Client: How does a nanobody grip a site where acidic side chains crowd around small greasy patches? My target is an acyl carrier protein from Actinomycetes.

Target: MSTDMGTDVGTDVLKDIVGMLVDVVGEDFLLDLDVGLDTTFNEDLALESIEFVALAEKLQRRYGERVEFAAFIAGMDLDQIMRMTVGDLVRHVESRLRPAGL

Starting nanobody: QVQLQESGGGLVQAGGSLRLSCAASGTIFRINLMGWYRQAPGKEREFVATIRSSGRTAYADSVKGRFTISRDNAKNTVYLQMNSLKPEDTAVYYCAVKARVPPLSFFTTSYWGQGTQVTVSS

Predicted starting complex, target first:
């Protein structure tokens, strides 16, 4: 299935992204959050532009250019951005990593 | 764009209390996070407490149970009630906010106050 060698790609992606967020915004900023799929970028994470760039660089380094994070964000209107969650990012990354054919 | 006005610092004896205030002004769409940090002489700036627009709070372990953060969203003001003060609480206390300002964007910007001195004598 999507998990190779017993690893769930979705679980690994969430764990990776949470680690990236801690690195980017600092542990102190996240003390009051249990960062998970429902965590919002606008209300909860409140990223600055430099933090967004750092996150984008980490995503590209980890998953390659096929993830197209900048294009993912650019394709969203303001309402979508204001409601975007970590889960939306996880699902986007997972969709870009899945083999073609399904 | 955003100006932060801190007040409430001063000299107090150990065991005493102080209340810090910080008012944010300027053209502001939303203040997502407000908080307090402090820096003692010869030490790095350290986290004290934060409060989100939702009311959710976080505290450094060293101040839990003694300090209380609160905010008044109508006044864009954050408060730090500091009780049972100790000499090790002596520091310059900085207000900080993460806010969105015009032109509206996906991102916030961090703004910092000038600091207010808190001195706790033994």

Consultant: It has to balance charge, hydrogen bonding and nonpolar contact. All structures and outcomes here are computed, not measured. Numbering is sequential along each chain rather than antibody-style. Every swap is in the nanobody, and each trial is compared with the baseline, the best design so far.

Client: What does T108→M do in CDR3?

Consultant: It gives a poorer predicted binder. T108 hydrogen-bonds to the backbone of target A46 and L47. Methionine lacks the hydroxyl, which may matter, but the complex becomes too uncertain to read.

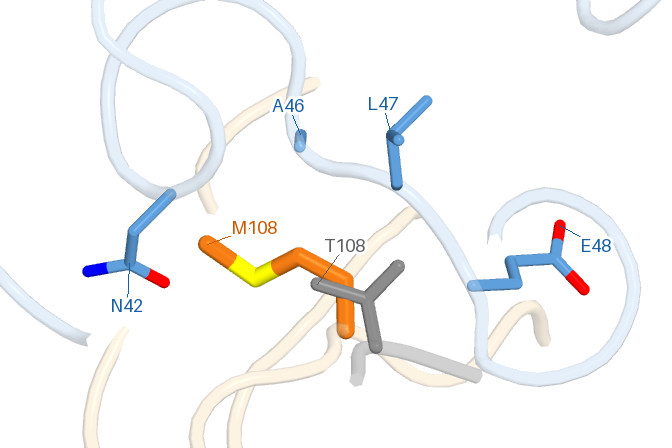
T108→M near target N42, A46, L47 and E48, with the old side chain gray, the new one orange and target residues blue. Throughout, dashed lines are the polar contacts of just the one model drawn; some don't hold up in repeat predictions, and the text doesn't count them.

Client: And S53→V/A58→K in CDR2?

Consultant: The result is a poorer predicted binder. S53 hydrogen-bonds to target E43, which valine's side chain cannot do, and A58 rests against target L31 and D32. No reliable arrangement emerges, and either swap could be responsible.

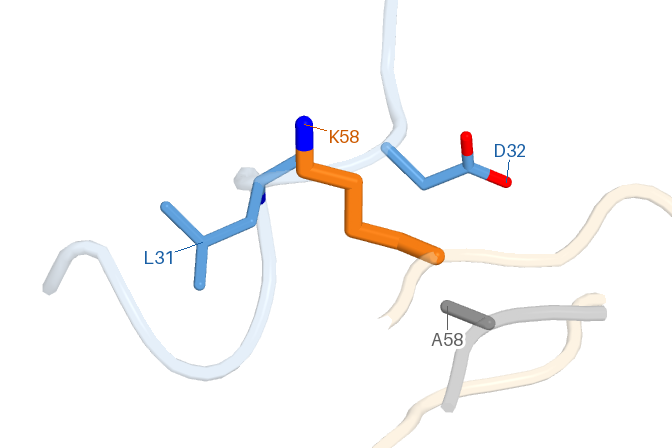
A58→K beside target L31 and D32.

Client: What about T108→N?

Consultant: This is a better predicted binder and becomes the baseline. Asparagine keeps the backbone pairing with target L47 and trades the hydrogen bond to A46 for bonds to the N42 and L47 backbone. Its amide, both donor and acceptor, seems suited to this exposed main chain.

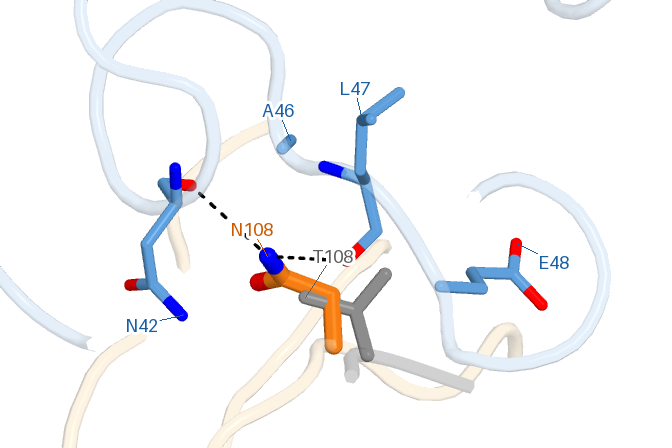
T108→N with target N42, A46, L47 and E48.

Client: How does T57→S/F106→S, in CDR2 and CDR3, fare?

Consultant: It is an equally good predicted binder, so the baseline stays. Position 57 only grazes target D32 either way. Serine gives up F106's contacts with target L78 and I81, but nanobody F107 picks up I81, perhaps compensating.

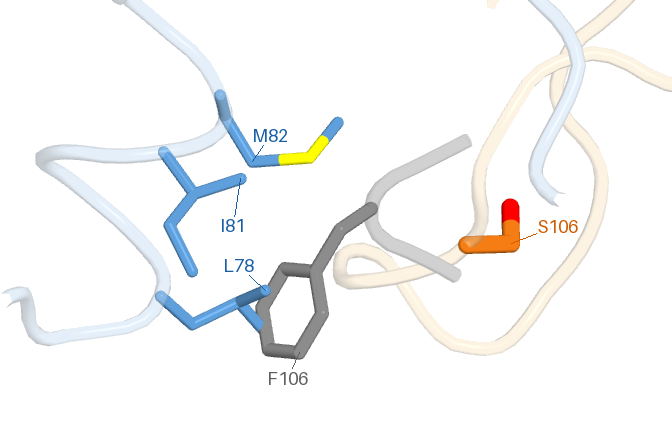
F106→S near target L78, I81 and M82.

Client: What happens with K98→R in CDR3?

Consultant: That makes a far better predicted binder, and it is carried forward. Lysine forms salt bridges with target E48 and E51. Arginine keeps only the E51 bridge, still lies against F29, A46 and E48, and adds a hydrogen bond to the A46 backbone. The charge is unchanged, so the guanidinium's reach and extra donors probably explain the gain.

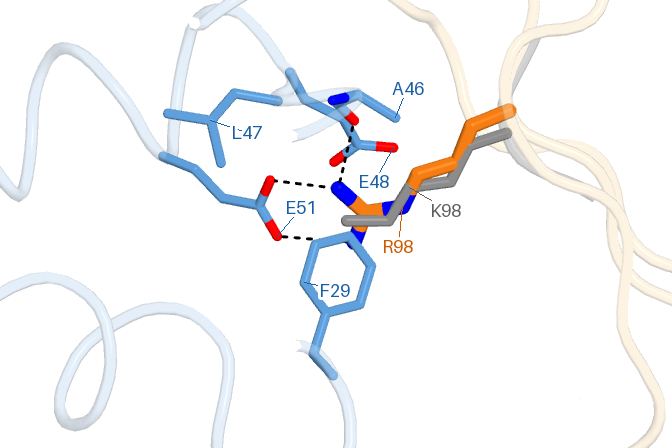
K98→R among target F29, A46, L47, E48 and E51.

Client: And F106→Y/S110→T, both in CDR3?

Consultant: The pair yields a comparable predicted binder and is not kept. Tyrosine covers target L78 and I81 as phenylalanine does, and threonine preserves serine's hydrogen bonds to target E48.

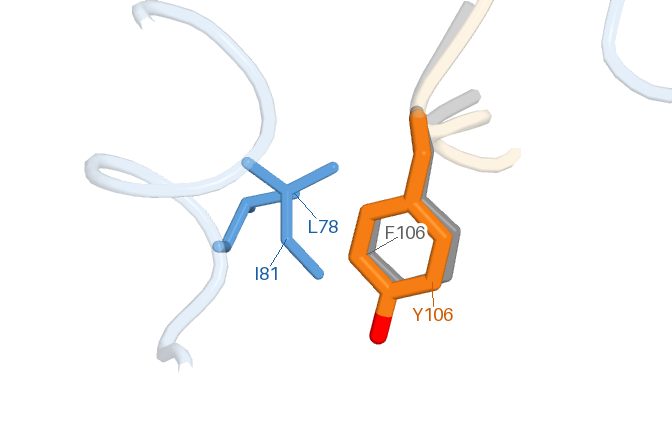
F106→Y against target L78 and I81.

Client: What of Y59→S/R100→Q, in CDR2 and CDR3?

Consultant: It is neither a better nor a poorer predicted binder. Before and after, position 59 merely brushes target L31, and position 100 brushes N42 and M82, so little seems at stake.

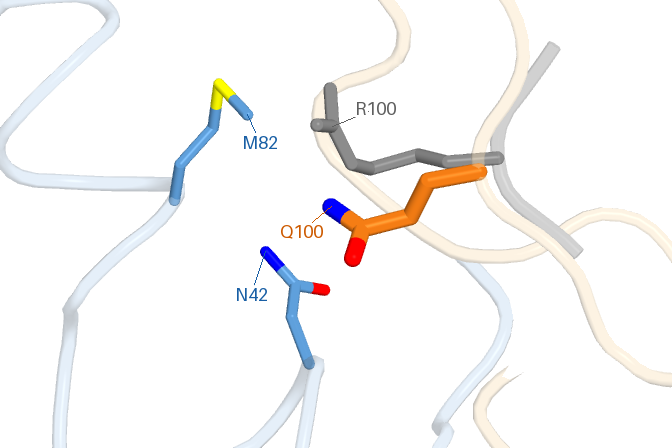
R100→Q near target N42 and M82.

Client: How about R52→W/T109→H, in the same loops?

Consultant: We get a far poorer predicted binder. R52 bridges to target D32 and hydrogen-bonds to the backbone of F29, D44 and L45. Tryptophan touches F29 but keeps only the D44 bond. Position 109 stays peripheral, so the lost arginine is the likelier cause, though it is not isolated.

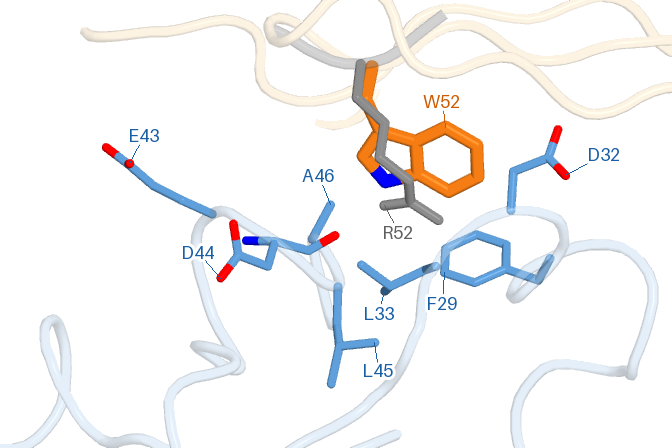
R52→W amid target F29, D32, L33 and E43 through A46.

Client: And R100→G?

Consultant: It is about as good a predicted binder, and the baseline stands. Glycine gives up the faint contact with target N42 and M82, suggesting this arginine contributes little.

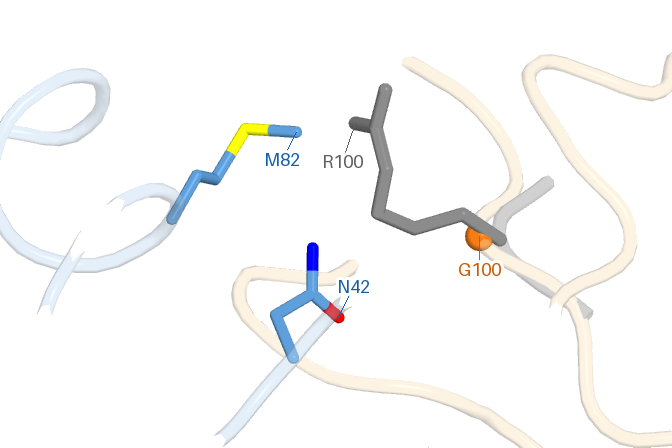
R100→G near target N42 and M82.

Client: What does A58→F do?

Consultant: It produces a far poorer predicted binder. Alanine touches target D32, while the ring also reaches D28 and L31. However, nanobody R52 loses its packing against D32 and its bond to the L45 backbone. Bulk here may disturb that neighbour.

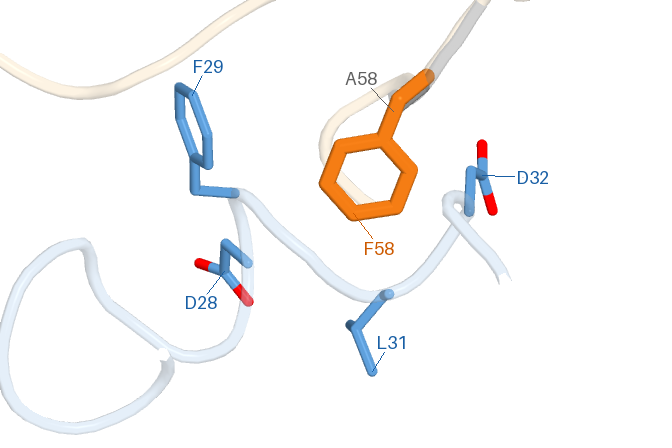
A58→F beside target D28, F29, L31 and D32.

Client: And L33→R/F106→P, in CDR1 and CDR3?

Consultant: Together they make a better predicted binder, now the baseline. Arginine leans on target F29 as leucine does, while bringing positive charge to an acidic surface. Proline retains the backbone bond to target N42 and contact with L78 and I81, and adds M82, which nanobody L104 now meets too. Either swap could supply the gain.

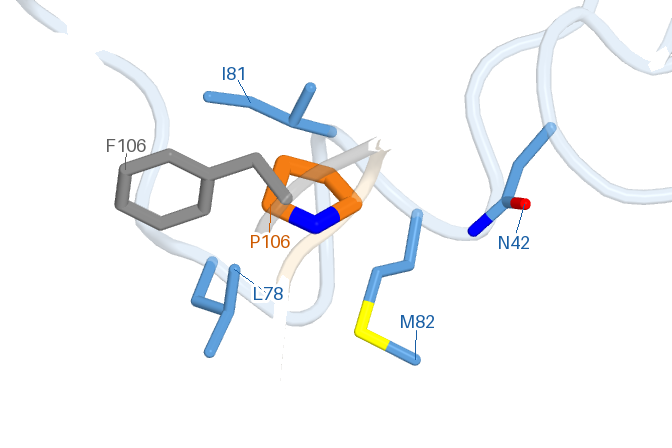
F106→P with target N42, L78, I81 and M82.

Client: What comes of R33→N/F107→V?

Consultant: A far poorer predicted binder comes out. In the baseline, R33 touches target F29, and F107 spreads over E48, S49 and F52. Both replacements are smaller and might leave gaps, but no dependable complex is modelled to show which matters.

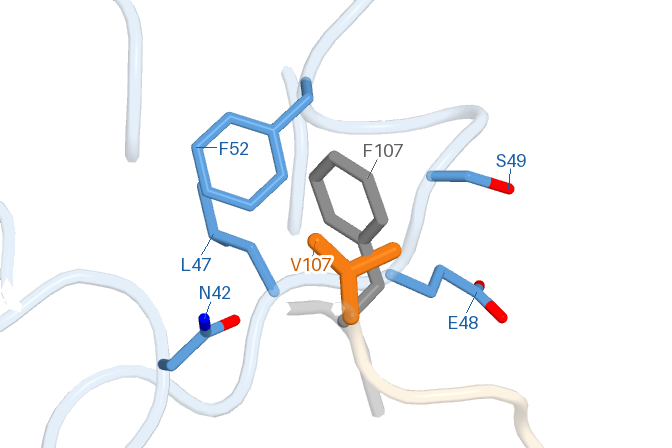
F107→V near target N42, L47, E48, S49 and F52.

Client: How does R56→L/R100→L, in CDR2 and CDR3, turn out?

Consultant: It is a better predicted binder, and both swaps stay. Position 56 exchanges a hydrogen bond to the target D32 backbone for nonpolar contact with target L33, while position 100 still meets N42. Nanobody F107 regains target I81, although R52 loses its salt bridge. Improved hydrophobic packing may outweigh the lost charges, but the credit cannot be divided.

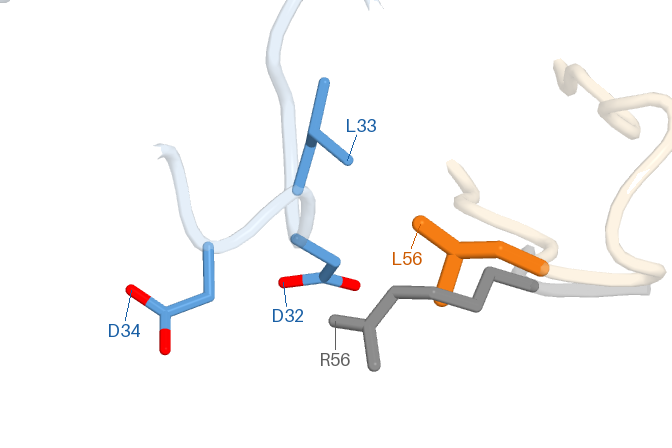
R56→L beside target D32, L33 and D34.

Client: And R98→Y/N108→Y?

Consultant: This design is a far poorer predicted binder. Y98 touches only target E48, giving up the E51 salt bridge and A46 backbone bond. Y108 still bonds to target N42 and pairs with the L47 backbone. That points toward position 98, without clearing the other swap.

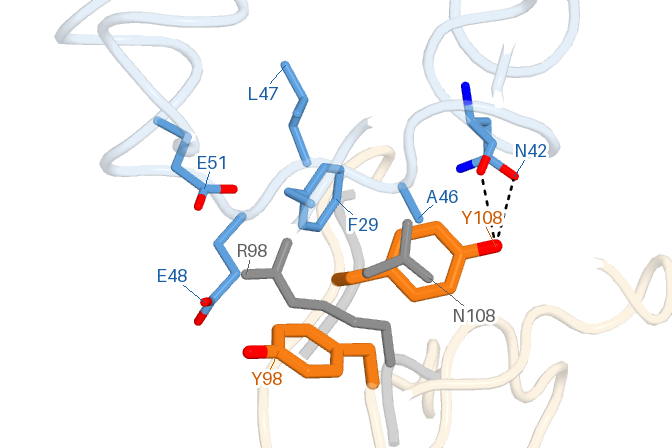
R98→Y/N108→Y with target F29, N42, A46, L47, E48 and E51.

Client: What about S110→R?

Consultant: It is a poorer predicted binder. Arginine replaces serine's hydrogen bonds to target E48 with salt bridges to E48 and E51. Meanwhile, nanobody R98, L56 and F107 each lose some packing. A long cation may crowd the acids beside R98.

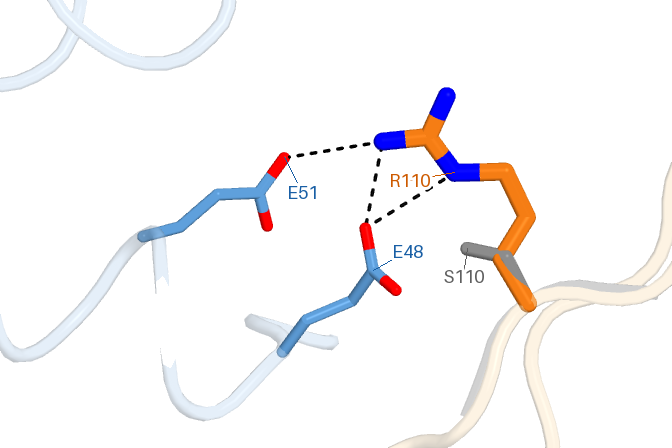
S110→R near target E48 and E51.

Client: And A58→I/N108→D?

Consultant: The combination is a far poorer predicted binder, with no trustworthy placement. Isoleucine adds bulk where alanine meets target L31 and D32. Aspartate removes the amide donor facing the target's N42 and L47 backbone and puts negative charge near acids. Either could hurt.

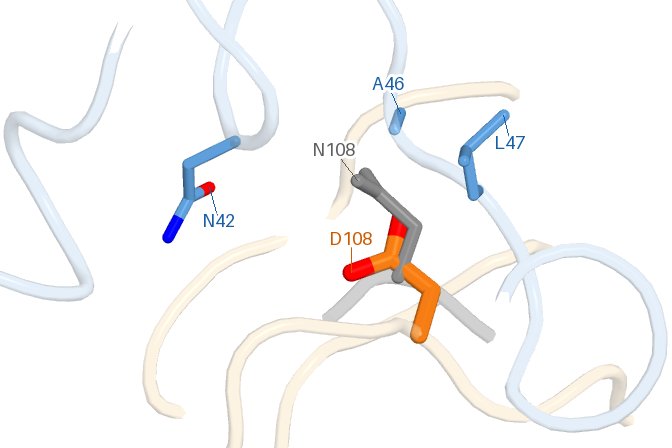
N108→D near target N42, A46 and L47.

Client: What does P106→Y do?

Consultant: It leaves a far poorer predicted binder. Tyrosine keeps target N42, L78 and I81 but loses M82, as does nanobody L104, and F107 loses I81. Tyrosine is tolerated in the earlier background, so proline's value may depend on the swaps adopted since, perhaps through loop shape.

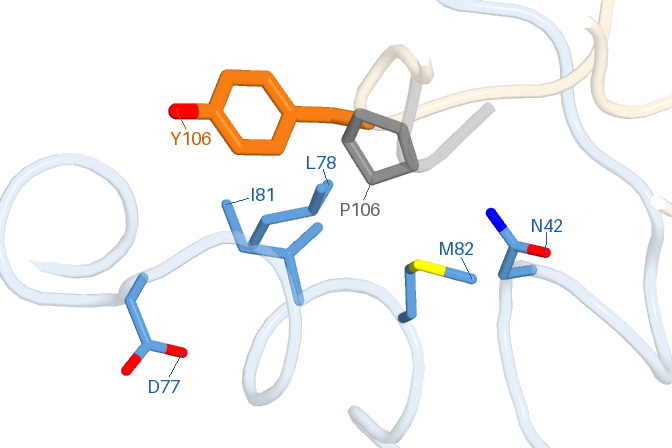
P106→Y with target N42, D77, L78, I81 and M82.

Client: Which design is best overall?

Consultant: The one carrying L33→R/R56→L/K98→R/R100→L/F106→P/T108→N, a far better predicted binder than the start, with a confidently modelled interface.

Final nanobody: QVQLQESGGGLVQAGGSLRLSCAASGTIFRINRMGWYRQAPGKEREFVATIRSSGLTAYADSVKGRFTISRDNAKNTVYLQMNSLKPEDTAVYYCAVRALVPPLSPFNTSYWGQGTQVTVSS

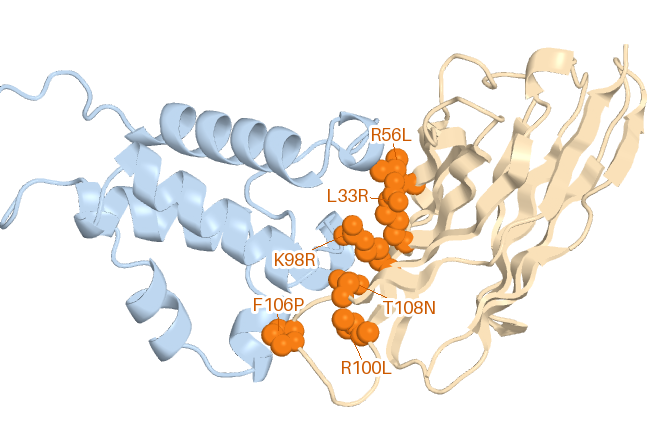
The final complex, with the target pale blue, the nanobody pale orange and changed side chains as orange spheres.

Client: So what does this target want?

Consultant: The predictions favor hydrogen bonds to its exposed backbone, framed by nonpolar contact. In the nanobody, that means arginine at 98 for target A46 and E51, asparagine at 108 for N42 and L47, and a small hydroxyl side chain at 110 for E48. They favor proline at 106, with L104 and F107, over the target's L78, I81, M82 and F52. Paired swaps lend less certain support to R33, R52, S53 and L56, while position 100 is tolerant.

Avoid bulk at 58, methionine at 108, arginine at 110 and, in this final setting, tyrosine at 106. Despite the acidic surface, extra salt bridges do not guarantee better predicted binding.